Biochemist: The target is an Hpt domain-containing protein from Sphingobacterium, with this sequence: MTKHYNLINPARIQENLMQNSEMIKQFLELYLVQIPVDLQELKKAVQQGNHNDIANKAHHIKPTMEYIGAIPLRVKFQQLESAGKDQIDLAEIRADFLIIEQEIYVLLDEITAYRSCF

The starting design is a 63-residue minibinder: SQQKREAIKVRRMLADFLEHNLAERGESLEEARRLIREVENAAGDTEEELVELFNRIMAILRQ

Where does it sit?

Structural biologist: On a mostly helical surface. Target L17, M18, M23, F27 and L30 form a hydrophobic patch, Y31 and Y67 lie alongside, and Q34, D38, H60 and T64 make a more polar region. The binder faces this site with helices 1 and 3. All the structures and binding outcomes here are computed predictions, not measurements.

Biochemist: Each step modifies the incumbent, the best design so far. What does the substitution H20S do?

Structural biologist: Binder H20, in helix 1, rests against target Q34 and hydrogen-bonds to D38 and H60. With serine, predicted binding is essentially unchanged, so the starting design stays. S20 still bonds to target H60, and a new salt bridge from binder R62 to target E29 may help offset the lost contacts. Binder E47 also loses its hydrogen bond to target N20.

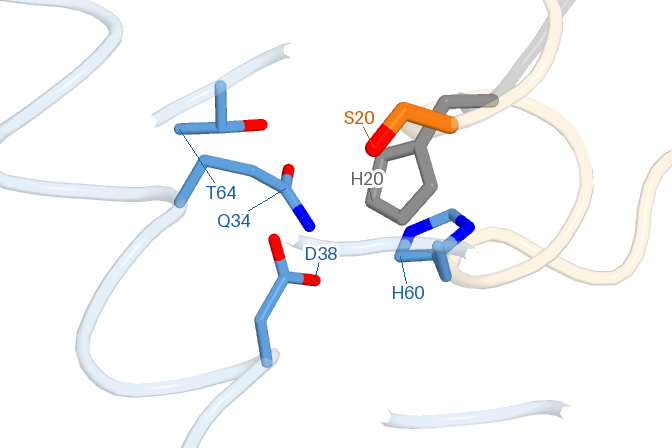
H20S is shown with the old side chain gray, the new one orange, and target Q34, D38, H60 and T64 blue. Here and below, any dashes link polar atoms that lie close in one sampled model; the text goes by what most predictions agree on, which may be fewer bonds.

Biochemist: What about M13P, N21R and E47Y together?

Structural biologist: Binder M13 nestles among target N16, L17, F27 and Y67, while binder N21 bonds to target Q34. E47, in helix 3, meets target M18 and N20. The combination underperforms in silico, with no reliable placement on the target. Proline could disrupt helix 1, but its effect isn't isolated.

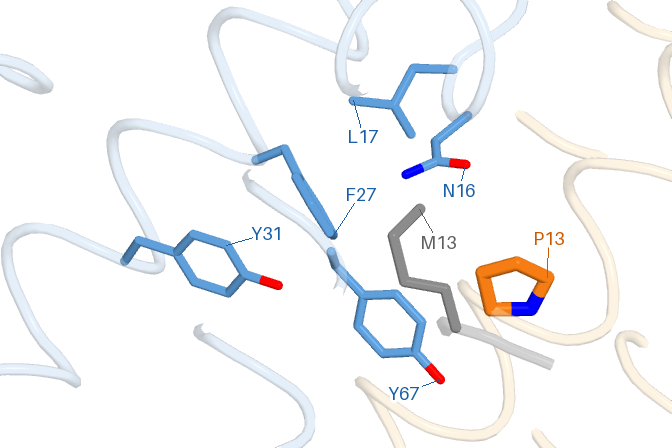
M13P is shown with target N16, L17, F27, Y31 and Y67.

Biochemist: And E47I, V51T and F54E, all in helix 3?

Structural biologist: Alongside E47's contacts with target M18 and N20, binder V51 touches target M23, and F54 covers target M23, Q26 and F27. Computed binding goes down, and the binder's position is uncertain. A charge facing the hydrophobic patch is one plausible cause.

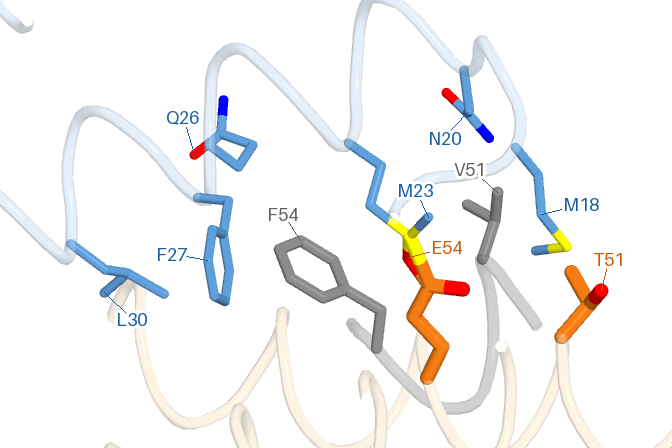
F54E and V51T are shown near target M23, Q26, F27 and L30.

Biochemist: What does E47L do alone?

Structural biologist: It replaces the glutamate that lies against target M18 and bonds to N20, both loop residues. The substitution is predicted to be harmful. There is no dependable complex to inspect, though a polar side chain may suit this loop better.

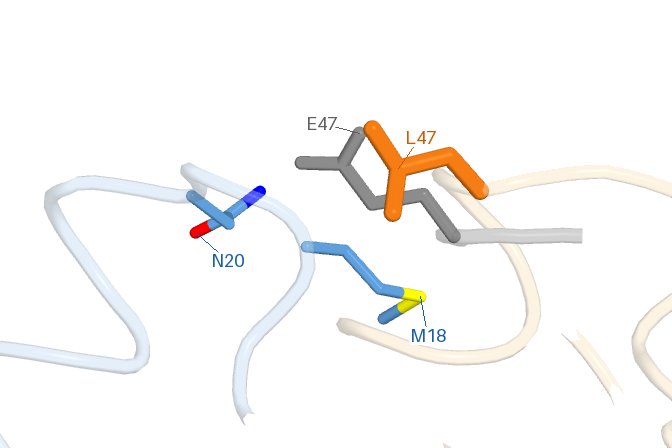
E47L is shown beside target M18 and N20.

Biochemist: And E47I alone?

Structural biologist: The same contacts with target M18 and N20 are at stake. Predicted binding is weaker, again without a trustworthy arrangement. Neither leucine nor isoleucine can make glutamate's hydrogen bond, but H20S loses that bond at no evident cost, so it is unlikely to be the whole explanation.

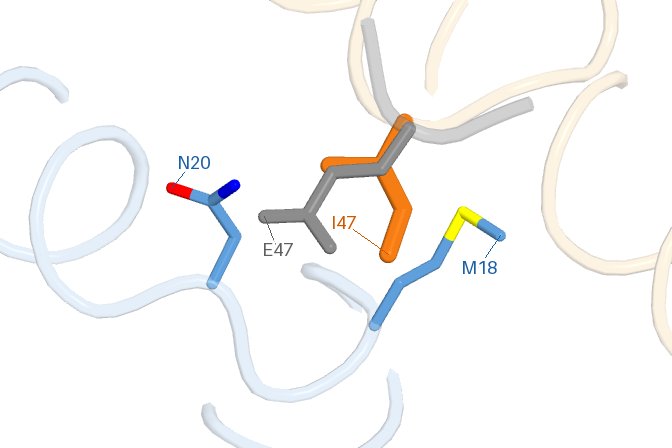
E47I is shown beside target M18 and N20.

Biochemist: How do K9R, M13Q and L50K fare?

Structural biologist: Binder K9 forms a salt bridge with target E15, M13 sits by target L17 and F27, and L50 touches target M18. Predicted binding is reduced, and the new contacts can't be assigned. Making two hydrophobic contact residues polar may cost more than exchanging one positive charge for another.

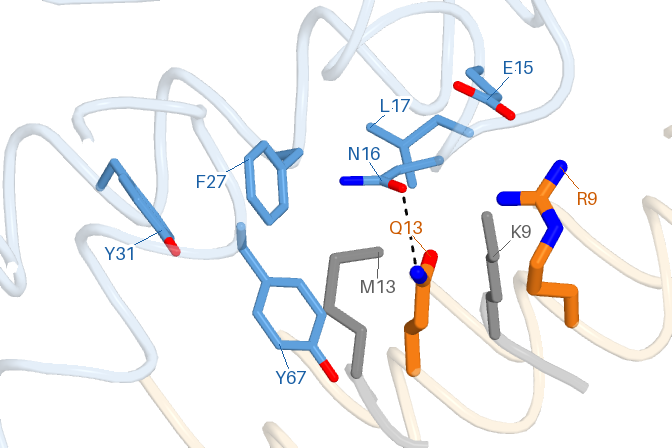
M13Q and K9R are shown with target E15, N16, L17, F27 and Y67.

Biochemist: What happens with F17D?

Structural biologist: Binder F17, in helix 1, lies against target F27, L30, Y31 and Q34. Aspartate is predicted to be harmless, though it isn't adopted. It hydrogen-bonds to target Y31, while binder D16 settles against target Y67 and binder L61 against target L30. Those gains may compensate for the missing ring.

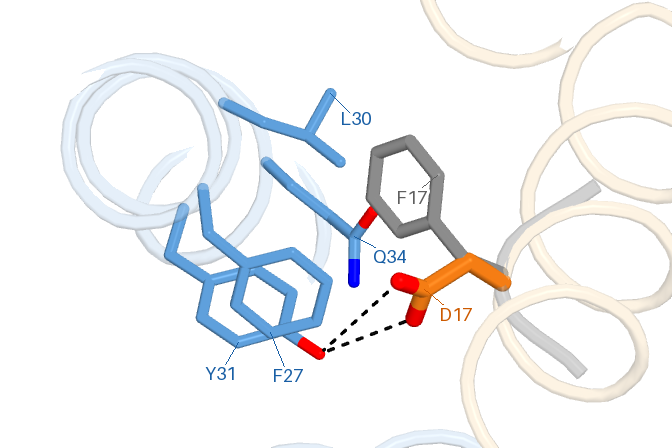
F17D is shown among target F27, L30, Y31 and Q34.

Biochemist: And R12K?

Structural biologist: Binder R12, in helix 1, only grazes target Y67. Computed binding stays about level, so the incumbent remains. Lysine makes no consistent target contact, which suggests a peripheral position.

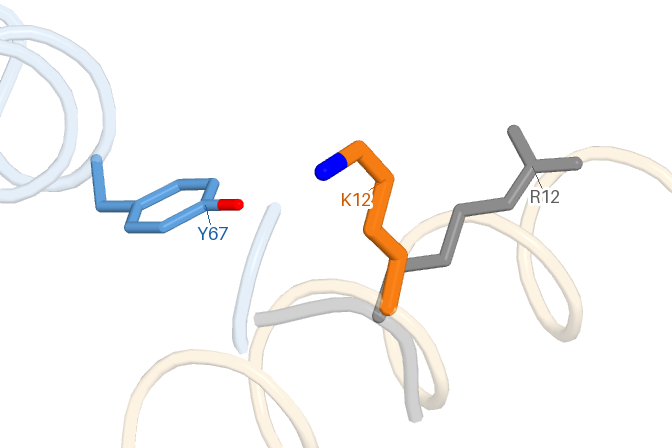
R12K is shown near target Y67.

Biochemist: What about H20Y, E47T and V51N?

Structural biologist: Binder H20 bonds to target D38 and H60, E47 bonds to target N20, and V51 touches target M23. This variant underperforms in silico and has no well-defined docking position. Tyrosine might crowd the polar region, but either helix 3 substitution could also be responsible.

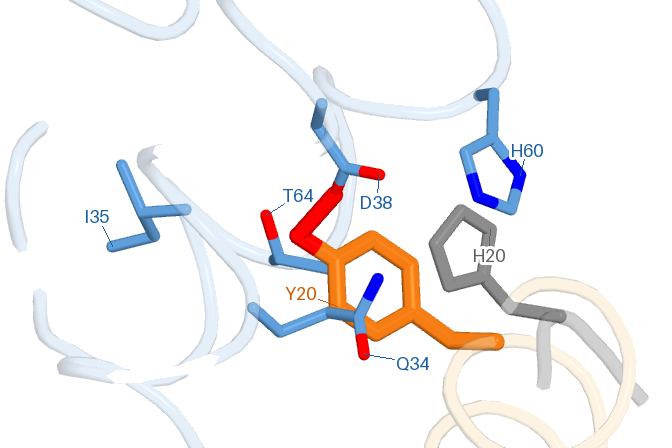
H20Y is shown with target Q34, I35, D38, H60 and T64.

Biochemist: What does V51I do?

Structural biologist: It enlarges the valine next to target M23. Predicted binding is about the same, and valine stays. Isoleucine merely brushes target M18, N20 and M23, and some contacts elsewhere vanish, including binder M13's with target F27. The extra carbon seems to add no useful packing.

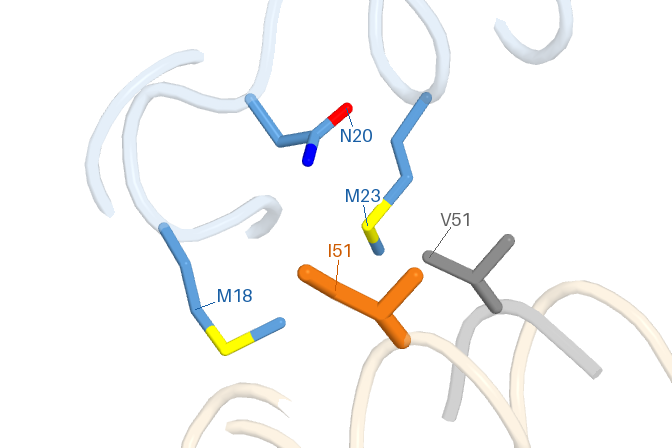
V51I is shown with target M18, N20 and M23.

Biochemist: And L50W?

Structural biologist: Binder L50, in helix 3, leans on target M18. With tryptophan, computed binding goes down, leaving the starting design as the incumbent. The ring may be too bulky, although no reliable structure is available to show a clash.

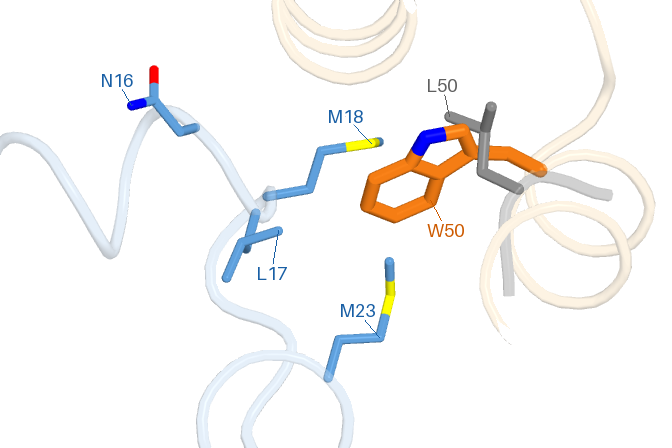
L50W is shown with target N16, L17, M18 and M23.

Biochemist: How about D16G, H20Q and E24S, all in helix 1?

Structural biologist: Binder D16 bonds to target Y67, H20 bonds to target D38 and H60, and E24 has no lasting contact. This design outperforms the incumbent in silico and replaces it. G16 hardly reaches target Y67, but Q20 hydrogen-bonds to target Y31, T64 and the H60 backbone, and S24 to target Q34 and H60. Neutral hydrogen-bonding groups may fit this region well, though no single substitution can take the credit.

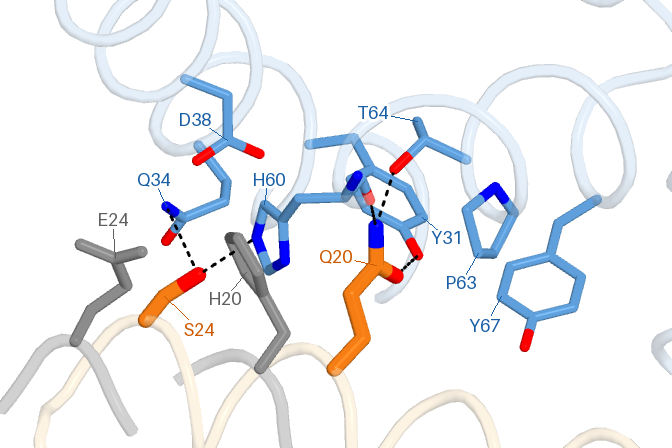
H20Q and E24S are shown with target Y31, Q34, D38, H60 and T64.

Biochemist: On that background, what does N21S do?

Structural biologist: Binder N21 now only skims target L30, Y31 and Q34. Predicted binding is improved, so serine is carried forward. S21 hydrogen-bonds to target Q34, and binder S24 packs against that same glutamine. The shorter side chain probably lets this stretch of helix fit more closely.

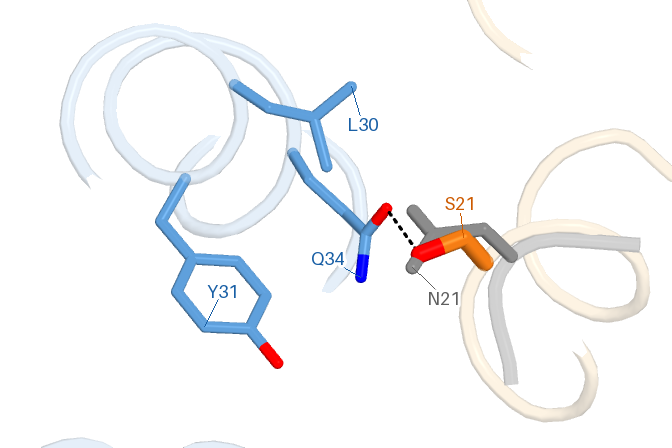
N21S is shown with target L30, Y31 and Q34.

Biochemist: And F54M, M58I and L61R?

Structural biologist: In the incumbent's helix 3, F54 touches target M23 and Q26, M58 touches target Q26 and L30, and L61 touches target L30. Together the substitutions are predicted to be harmful, and they are dropped. M54 gains target F27, I58 gains target E29, and R61 bonds to target Q34. However, binder Q20 loses its bond to target T64, and binder S24 its bond to target H60. Disturbing helix 1 may outweigh the gains.

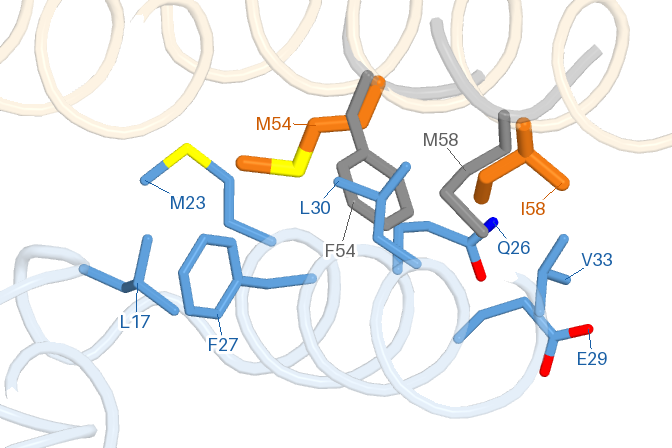
F54M and M58I are shown near target M23, Q26, F27, E29 and L30, with the old binder laid onto the new pose.

Biochemist: What about Q20R?

Structural biologist: Binder Q20 links target Y31, T64 and the H60 backbone. Predicted binding is far weaker with arginine, so glutamine stays. R20 still touches target H60 and bonds to T64, but the other hydrogen bonds disappear, and binder M13, F17 and S24 each lose some packing. A long, charged side chain probably fits poorly here and unsettles its neighbors.

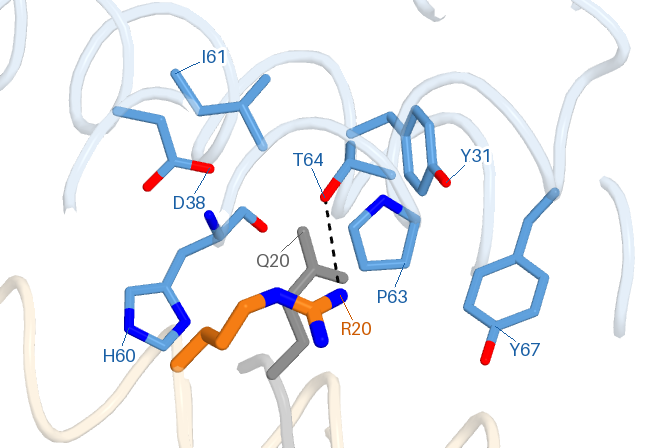
Q20R is shown with target Y31, D38, H60, P63 and T64.

Biochemist: And F54L?

Structural biologist: Binder F54 rests on target M23 and Q26. Computed binding goes up sharply, making this the incumbent. The binder shifts, and L54 reaches target F27 and L30 as well. Binder E6, V10 and L14 gain contacts with target M18, L17 and F27, respectively. Meanwhile, binder F17 leaves target F27, and binder Q20 and S21 lose their bonds to target T64 and Q34. The compact leucine seems to seat the hydrophobic face well enough to outweigh those losses.

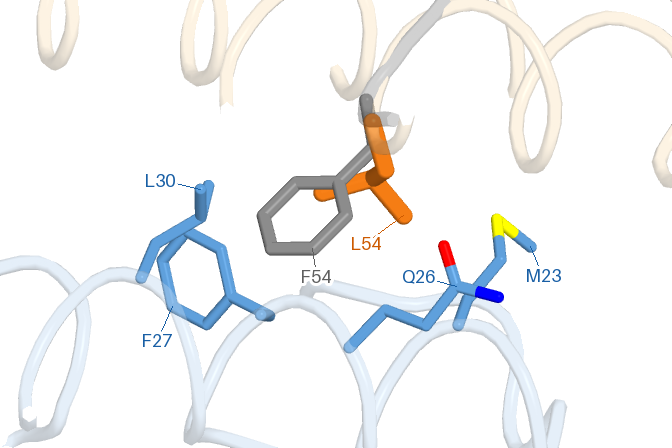
F54L is shown with target M23, Q26, F27 and L30, with the old binder laid onto the new pose.

Biochemist: What does G16D do?

Structural biologist: It restores aspartate where glycine scarcely contacts target Y67. Predicted binding is effectively unchanged, and glycine stays. Binder D16 bonds to and lies against target Y67, while binder F17 loses contact with that ring, so the effects may cancel.

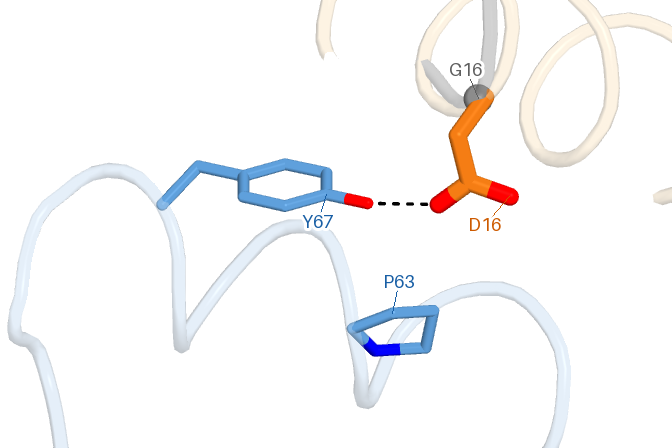
G16D is shown with target P63 and Y67.

Biochemist: Which design comes out best overall?

Structural biologist: The one carrying D16G, H20Q, N21S, E24S and F54L. Its interface is modelled with confidence, and its predicted binding is far stronger than the starting design's.

Its sequence is: SQQKREAIKVRRMLAGFLEQSLASRGESLEEARRLIREVENAAGDTEEELVELLNRIMAILRQ

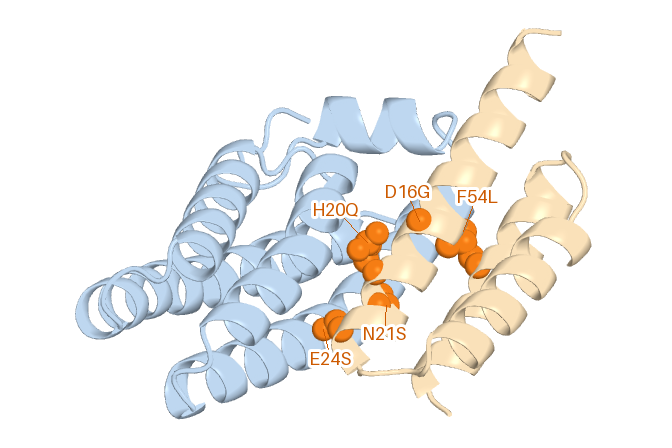
The final complex is shown with the target pale blue, the binder pale orange, and side chains that differ from the start as orange spheres.

Biochemist: So what does this target want from a binder?

Structural biologist: The predictions favor a well-fitted hydrophobic face beside neutral hydrogen-bonding groups. Binder V10, M13, L14 and F17 in helix 1, with L50, V51, L54, I57 and M58 in helix 3, cover the hydrophobic patch. Leucine at 54 gives the clearest single gain, whereas the ring at 17 is replaceable, at least in the starting design.

Facing the polar region, they favor glutamine at binder position 20 and serines at 21 and 24, though the benefits of Q20 and S24 are never separated. In the final model, Q20 bonds to target H60, S21 touches target Q34, and S24 bonds to target D38. Binder position 16 accepts glycine or aspartate, and 12 accepts arginine or lysine.

The predictions also favor keeping binder E47 by the target loop, and avoiding leucine or isoleucine there, tryptophan at 50 and arginine at 20. Proline or glutamine at 13 and polar residues at 50, 51 or 54 are suspect too, but that evidence comes only from combined substitutions.